# Reading a nanobody interface against a Sphingopyxis toxin

The target is a toxin from Sphingopyxis, possibly a single domain of it.

Target sequence: MAVRPEAEADIEDVADYTIEQWGAEQARHYVSDLRKAIEGLATNGLRHREEADVFPGLRRARSGHHLIFYLIDDERVDVLRLLHERRDAMRHLKG

The binder is a nanobody.

Starting sequence: QVQLQESGGGLVQAGGSLRLSCAASGNTRYNSYTGWYRQAPGKEREFVAAIIGENLTVYADSVKGRFTISRDNAKNTVYLQMNSLKPEDTAVYYCASVFLGYWGQGTQVTVSS

Computed backbone of the complex, before any changes:
């Protein structure tokens, strides 16, 4: 399991936004659920939808209102980014 | 915010080579995932190649073995080396910050037979 620096920054941004909107306790629960979903990818990561239109091998999983973008091979998960579902810029890649 | 500028397009004969550049400016620390996409007249935009993080590269099947994506971090520039070009590679080539939705304006590549 590896969480790339960009994804770590995304998690921090989610935490900050969630604290501002809902307060620290709700943010803690929300971020805890995100981290559990990330950890679970080591077990269930091959079952999530592939986003081949963005690039081959890319997958996404949902936790709350956020999408976790990652790659997975044999024994290793690479978490690339987390995006809010409404800021899914990859929809624009399809033309 | 990130700004992307493509360069290096042009007219080339089949079998020839071109190198495209995608220069990034602005807050590039969050935009390490750069991809190349292309759109030919009358077709949907399609994936060509991406460089992910420091050294992971991904290619569309149609360009594997002919195209190489690379990065020069000192220049904040991503390159697409295109070899053994074919007429079907004719398109406008766009670079993109893959997850953040920033796009360059495109550079025309025309491959004549």
């Amino acid at each position: 399991m590896a969480v790339r620096p960009e994804a770590e920054a995304d998690i921090e941004d989610v935490a900050d936004y969630t604290i501002e909107q809902w307060g620290a306790e709700q943010a803690r629960h929300y971020v805890s659920d995100l981290r559990k979903a990330i950890e679970g990818l080591a077990t269930n990561g091959l079952r999530h939808r592939e986003e081949a239109d963005v690039f081959p091998g890319l997958r996404r999983a949902r936790s709350g209102h956020h999408l976790i973008f990652y790659l997975i091979d044999d024994e290793r998960v690479d978490v690339l980014r987390l995006l809010h579902e409404r800021r899914d810029a990859m929809r624009h890649l399809k033309g | 915010q990130v700004q992307l500028q493509e360069s290096g397009g042009g007219l080339v004969q089949a079998g020839g080579s071109l190198r495209l550049s995608c220069a990034a400016s602005g807050n590039t620390r969050y935009n390490s995932y750069t991809g190349w996409y292309r759109q030919a007249p009358g077709k949907e935009r399609e994936f060509v190649a991406a460089i992910i993080g420091e050294n992971l590269t991904v290619y569309a099947d149609s360009v594997k073995g002919r195209f190489t994506i690379s990065r020069d971090n000192a220049k904040n520039t991503v390159y697409l080396q295109m070899n053994s070009l074919k007429p079907e590679d004719t398109a406008v080539y766009y670079c993109a910050s893959v997850f953040l939705g920033y796009w360059g304006q495109g550079t025309q590549v025309t491959v004549s037979s």

The site spans target helices (including E6 and L93), strands (F69, L80, R81) and loops (R4, F55, P56). Numbering runs sequentially along each chain, without an antibody scheme. Each round mutates the incumbent, the best nanobody so far. All structures and binding verdicts here are computed, and none has experimental support.

## Round 1: V to I at position 58, V to K at position 98

Problem: Do these mutations hurt or help predicted binding?

Solution: They hurt. Nanobody V58 originally rests against target P56, and V98 against target F55, but the variant cannot be placed with confidence. A charged lysine plausibly suits that oily spot poorly, although neither mutation is isolated.

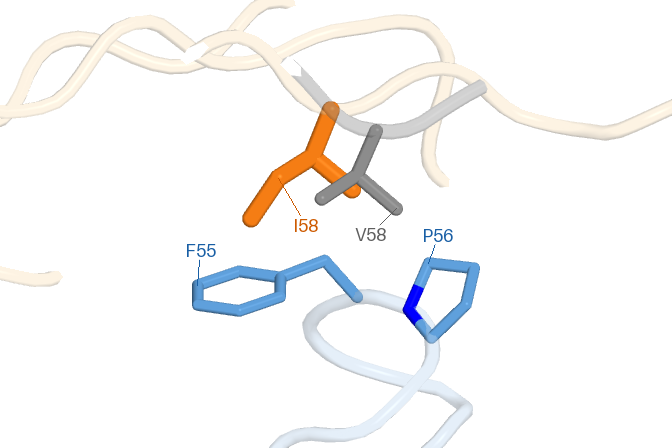
V to I at position 58 near target F55 and P56, with the old side chain gray, the new orange and target residues blue. The close-ups each come from a single predicted structure, whose polar contacts are dashed; the description keeps to bonds found in a majority of the models.

## Round 2: G to E at position 53, F to N at position 99

Problem: Is the predicted effect on affinity enhancing, neutral or detrimental?

Solution: Strongly detrimental, with no reliable placement. Nanobody G53 only grazes target R4, whereas F99 nestles among target F55, L58, F69, L80, R81 and M90. Small, polar asparagine probably cannot fill that largely hydrophobic pocket.

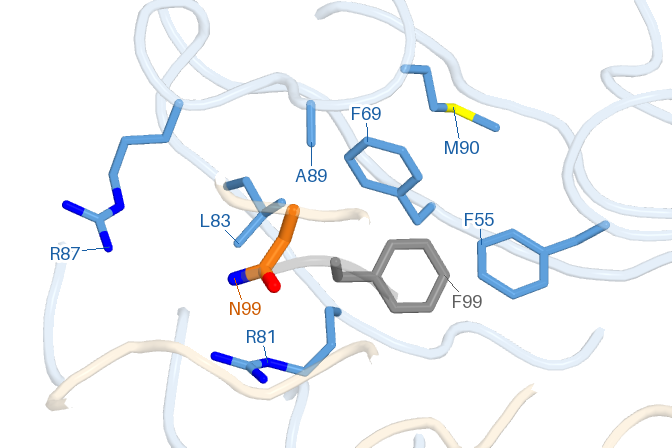
F to N at position 99, with target F55, F69, R81 and M90.

## Round 3: R to K at position 29, Y to W at position 33

Problem: Would you expect a better or a worse binder?

Solution: A worse one, as modelled. Nanobody position 29 loses a faint touch on target E6. W33 gives up tyrosine's E6 contact and hydrogen bond to the target L80 backbone. It reaches target L58 and M90, apparently crowding nanobody F99, which loses L58 and L80.

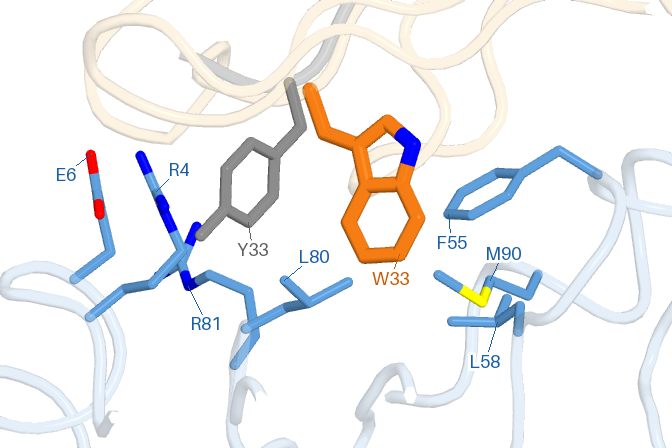
Y to W at position 33, with target E6, L58, L80 and M90.

## Round 4: Y to G at position 30, V to I at position 58

Problem: What happens to predicted binding with these mutations?

Solution: It increases, and this becomes the incumbent. Nanobody position 30 leaves target A9, while the larger I58 covers target F55 as well as P56. That extra hydrophobic contact may help, and its presence here casts suspicion on the lysine in round 1.

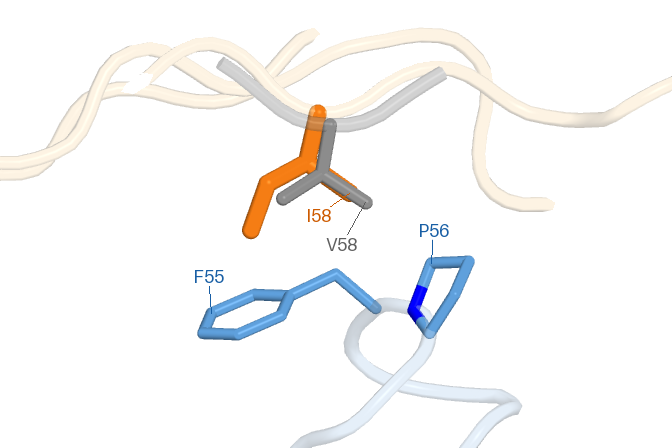
V to I at position 58, with target F55 and P56.

## Round 5: N to D at position 31, L to R at position 56

Problem: How does the computed favourability of binding change?

Solution: It goes up, and both mutations are kept. Nanobody L56 merely skims target R4 and L71; R56 lies along L71 and forms salt bridges with target D73 and D78. This charge match is the likelier cause, since nanobody D31 only brushes target E6.

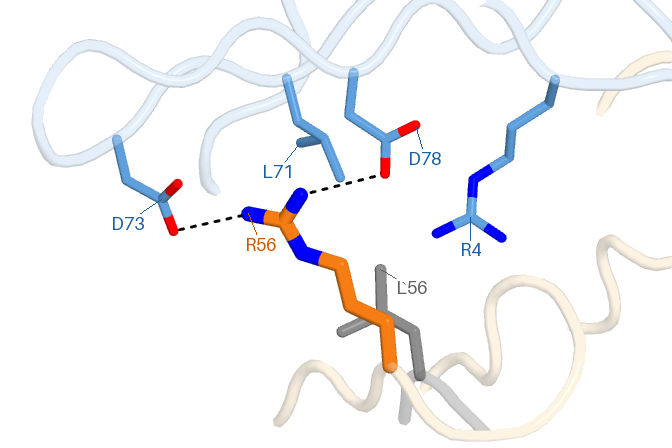
L to R at position 56, with target L71, D73 and D78.

## Round 6: Y to G at position 33, A to S at position 96, F to Y at position 99

Problem: Is this variant a predicted improvement over the incumbent?

Solution: No, it is a large step backward. Nanobody G33 forfeits tyrosine's packing and hydrogen bonds to target E6 and L80. Y99 gains a backbone bond with target A89 but loses L58 and M90, while S96 just reaches target L93. Both aromatic changes could be costly.

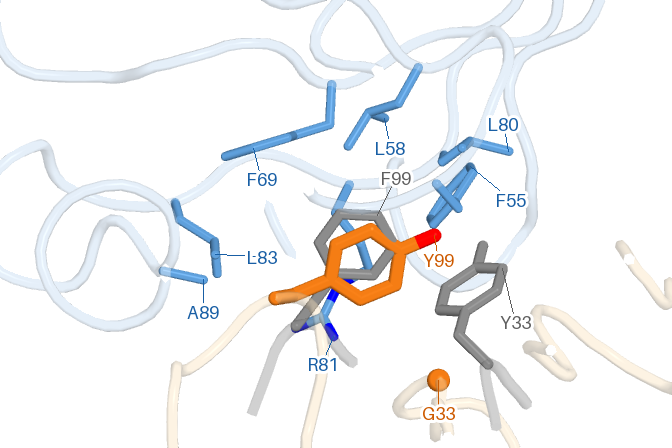
F to Y at position 99 and Y to G at position 33, with target L58, F69, L80 and A89.

## Round 7: N to D at position 55, L to Q at position 100

Problem: Does this pair hurt or help modelled binding?

Solution: Neither, so the incumbent stays. Nanobody D55 gains a salt bridge to target R4, and Q100 skims target R81 and A89 just as leucine does. A new salt bridge need not pay off, perhaps because both charges must shed water.

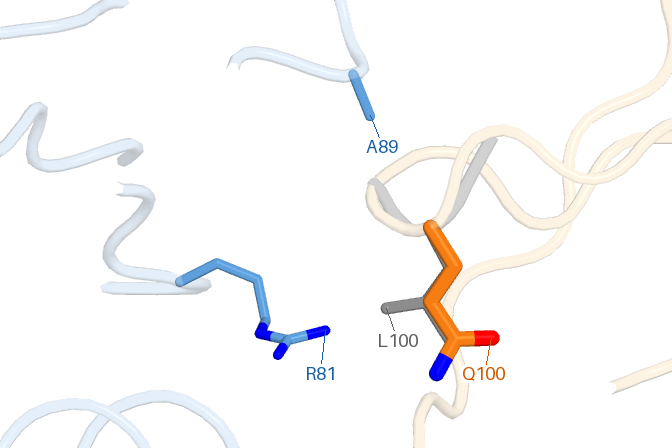
L to Q at position 100, with target R81 and A89.

## Round 8: S to R at position 32, I to L at position 52

Problem: How would you classify the predicted effect on affinity?

Solution: Neutral, and the incumbent stands. Nanobody R32 keeps the backbone bond to target E6 but loses serine's side-chain bond. L52 retains target F55, loses L80 and gains a backbone bond to R4. Nanobody D31 now pairs with target R81, so gains and losses may cancel.

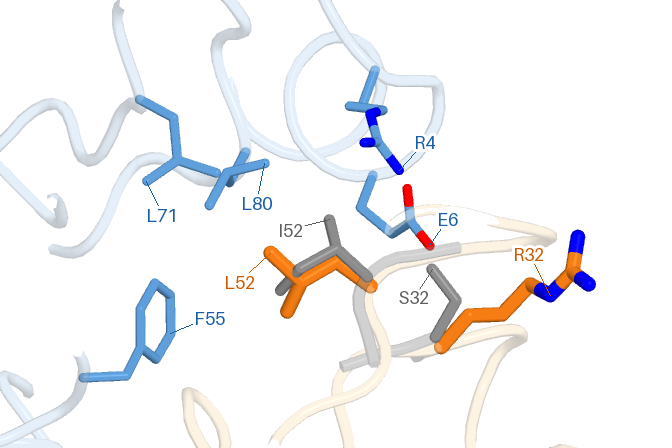
I to L at position 52 and S to R at position 32, with target R4, E6, F55 and L80.

## Round 9: D to Y at position 31, S to Y at position 32

Problem: Do these tyrosines make a better or a worse predicted binder?

Solution: A worse one. Nanobody Y31 finds no lasting partner, and Y32 leans on target E6 without serine's hydrogen bonds. Nanobody R29 gains a salt bridge to target D10, apparently too little compensation.

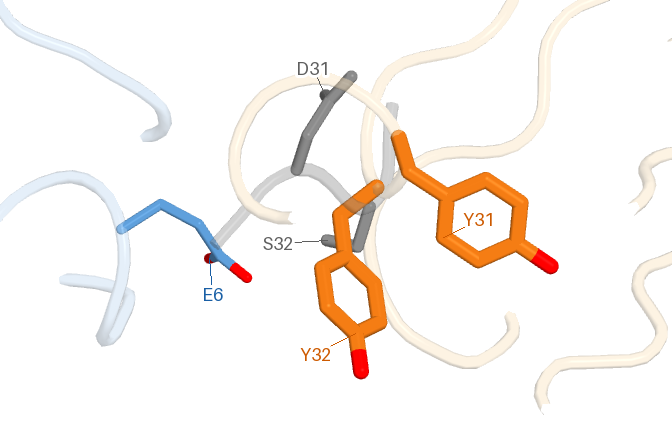
S to Y at position 32 and D to Y at position 31, with target E6.

## Round 10: R to V at position 56, V to F at position 98

Problem: Suppose both mutations go in: what happens to computed binding?

Solution: It decreases. Nanobody V56 loses target L71, D73 and D78. F98 trades target F55 for V54 and A89, and neighbouring F99 loses target L58 and M90. Lost charge pairing and excess bulk are both plausible causes.

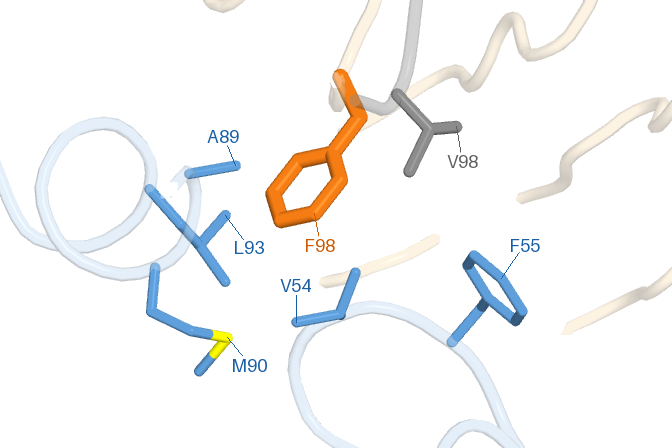
V to F at position 98, with target V54, F55 and A89.

## Round 11: G to Y at position 30, N to D at position 55, V to I at position 98

Problem: How is the predicted thermodynamic favourability of binding affected?

Solution: It goes up, giving a new incumbent. The restored nanobody Y30 meets target A9 and makes a backbone bond to R81, D55 pairs with target R4, and I98 keeps valine's contact with target F55. No mutation can claim the gain alone.

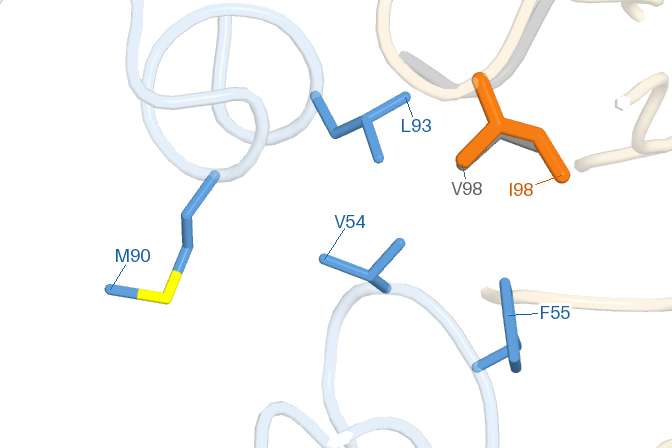
V to I at position 98, with target V54, F55, M90 and L93.

## Round 12: R to G at position 56, I to V at position 98

Problem: Does this variant beat the incumbent in predicted binding?

Solution: No, it falls behind. Nanobody V98 still meets target F55, but G56 has no side chain for target L71, D73 or D78. As in round 10, removing the arginine accompanies a decline, suggesting that its salt bridges matter.

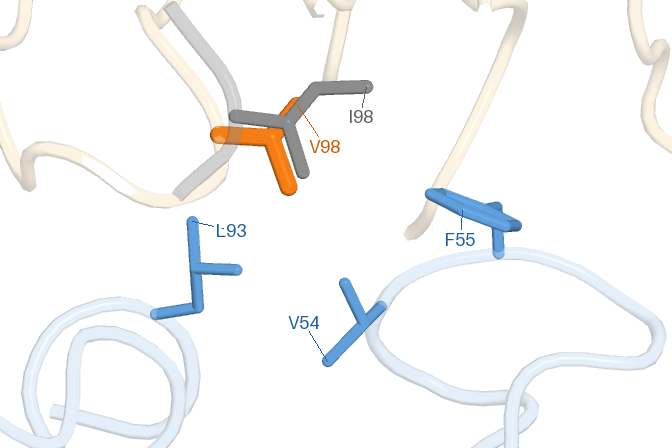
I to V at position 98, with target V54, F55 and L93.

## Round 13: S to T at position 32, Y to F at position 33, F to G at position 99

Problem: Is this trio expected to hurt or help binding?

Solution: It hurts badly in the model. Nanobody G99 vacates the pocket, making just a backbone bond to target R81. F33 shifts toward target F55 and M90 without tyrosine's hydrogen bonds, and T32 retains only its side-chain bond to target E6. Losing the ring at 99 probably weighs heavily.

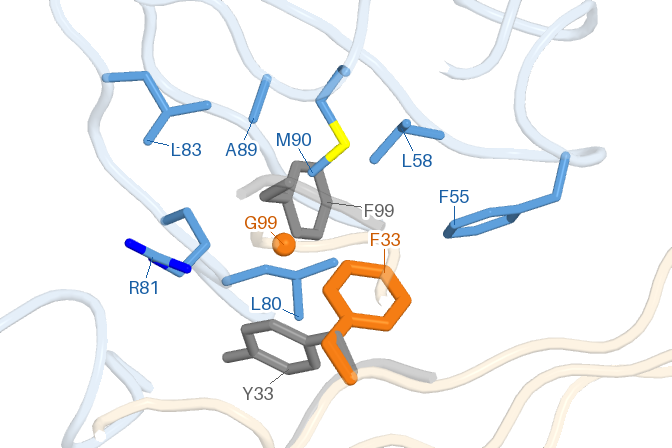
Y to F at position 33 and F to G at position 99, with target F55, L80, R81 and M90.

## Round 14: T to Q at position 34, L to Q at position 100

Problem: Enhancing, neutral or detrimental for computed affinity?

Solution: Enhancing, and both glutamines are carried forward. Nanobody position 34 has no stable target contact before or after, and position 100 stays peripheral. Elsewhere, nanobody D31 engages target E6 and R81, while Y30 lets go. The mutated residues' own contacts do not explain the gain.

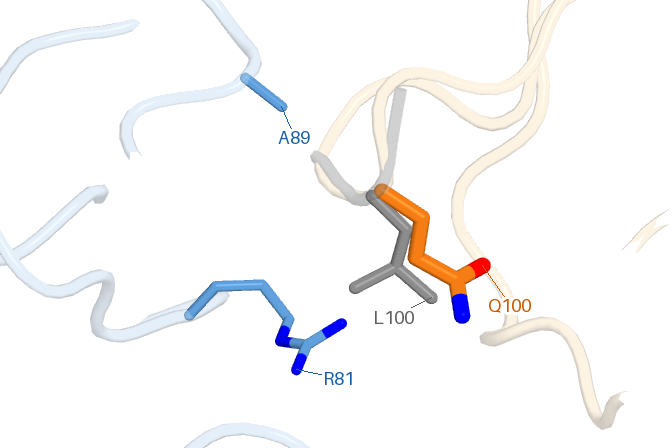
L to Q at position 100, with target R81 and A89.

## Round 15: I to M at position 58, F to I at position 99

Problem: Would you predict a better or a worse binder from these swaps?

Solution: A much worse predicted binder. Nanobody M58 exchanges target P56 for L71. I99 reaches target L83 and R91 but loses F55, L58 and M90. Hydrophobicity alone seems insufficient: the pocket may need phenylalanine's size and shape.

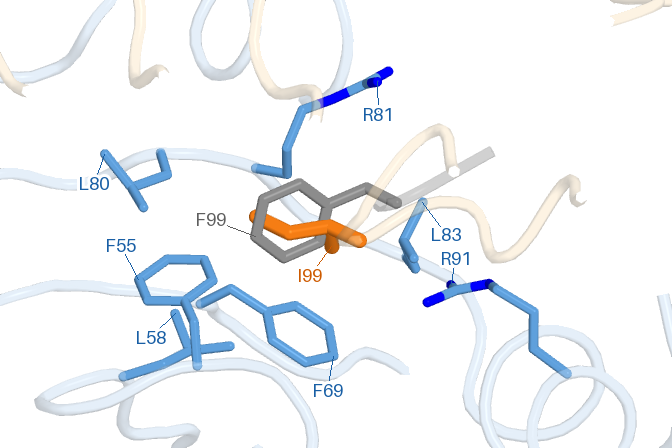
F to I at position 99, with target F55, L58, F69 and L83.

## Round 16: Y to F at position 33, I to V at position 98

Problem: What becomes of modelled binding after these trims?

Solution: It decreases sharply. Nanobody F33 touches only target F55, abandoning R4, E6, L80 and R81. V98 keeps target L93 but loses F55, and nanobody D31 separates from target R81. The missing hydroxyl may normally hold the ring at 33 in place.

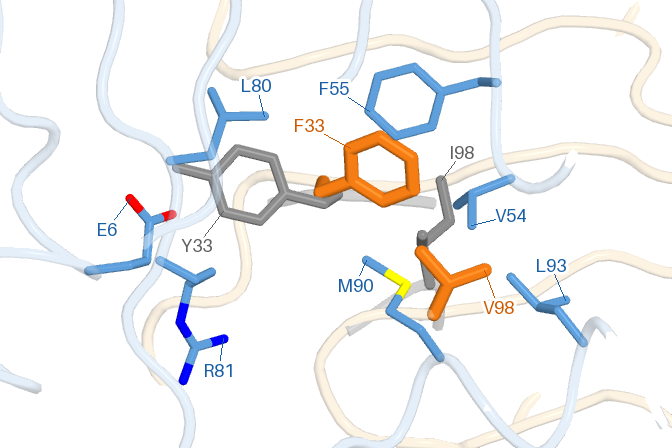
Y to F at position 33 and I to V at position 98, with target E6, F55, L80 and L93.

## Round 17: G to S at position 53, R to K at position 56, G to Y at position 101

Problem: Which way does the predicted favourability of binding move?

Solution: It goes far down. Nanobody K56 holds target L71 and D73 but misses D78, while S53 grazes target R4 as glycine does. Y101 adds target L83, D88 and R91, yet nanobody D31 disengages. Either the new bulk or the lost salt bridges could be responsible.

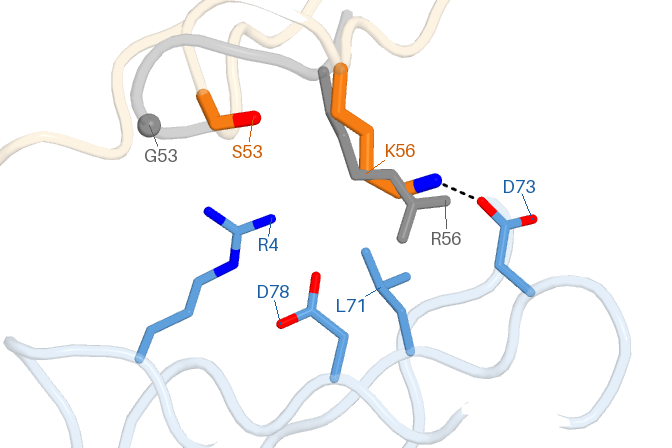
R to K at position 56 and G to S at position 53, with target R4, L71, D73 and D78.

## Round 18: Y to F at position 33, I to V at position 58

Problem: Is this variant expected to improve on the incumbent?

Solution: No, it is a predicted step backward. Nanobody V58 still covers target F55 and P56. This time F33 preserves tyrosine's packing, though not its hydrogen bonds to target E6 and L80. The hydroxyl therefore seems valuable even when the ring stays put.

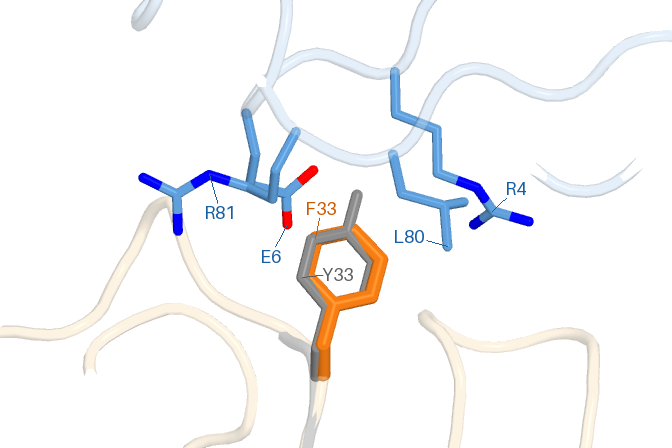
Y to F at position 33, with target R4, E6, L80 and R81.

## Round 19: S to I at position 32, Y to F at position 59

Problem: Do these mutations help or hurt computed binding?

Solution: They hurt. Nanobody position 59 brushes target P56 either way, but I32 sits against target E6 without serine's hydrogen bonds. As in round 9, bare packing seems a poor substitute beside this glutamate.

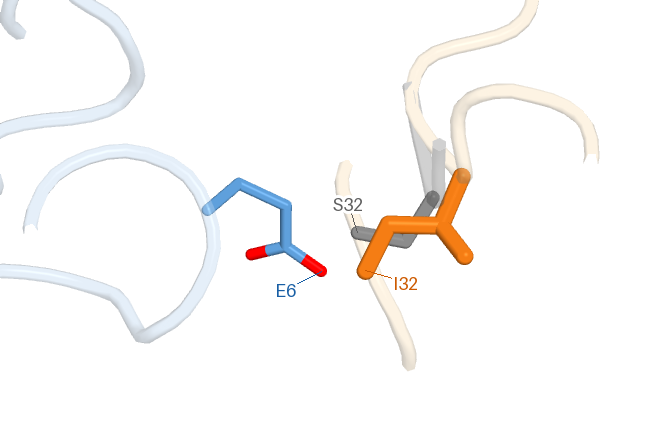
S to I at position 32, with target E6.

## What this target wants

The best design comes from round 14. It has a confidently modelled interface and is predicted to bind far better than the start. It carries D31, Q34, D55, R56, I58, I98 and Q100, with Y30 restored.

Final sequence: QVQLQESGGGLVQAGGSLRLSCAASGNTRYDSYQGWYRQAPGKEREFVAAIIGEDRTIYADSVKGRFTISRDNAKNTVYLQMNSLKPEDTAVYYCASIFQGYWGQGTQVTVSS

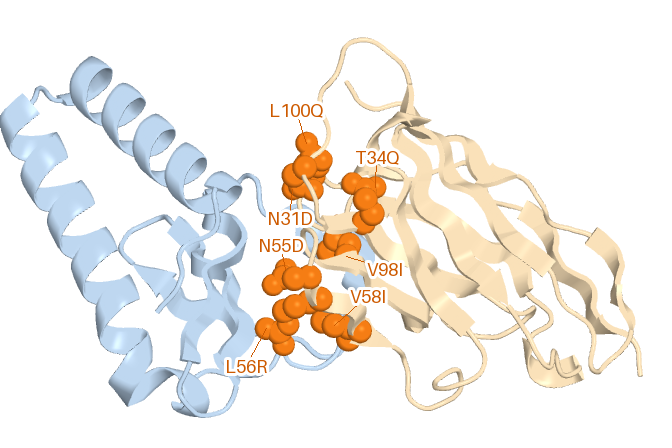
The final complex, with the target pale blue, the nanobody pale orange and side chains differing from the start as orange spheres.

The predictions favor two aromatic anchors on the nanobody: F99 in the pocket around target F55, L58, F69 and L80, and Y33 hydrogen bonding to target E6 and the L80 backbone. Every variant replacing either fares worse, though always alongside other mutations.

Around them, the models favor medium-sized hydrophobic side chains at nanobody positions 52, 58 and 98, all isoleucines against target F55. Framework residues Y37, F47 and W103 extend the cover over target V54, P56 and L93.

At the polar rim, they favor nanobody R56 facing target D73 and D78, and a residue at 32 that preserves hydrogen bonding to target E6. Nanobody D31 and D55 complement target R81 and R4, with less certain benefit.

The predictions argue against charge or a large ring at nanobody position 98, bulky hydrophobic residues at 32, and giving up the arginine at 56, the hydroxyl at 33 or the phenylalanine at 99.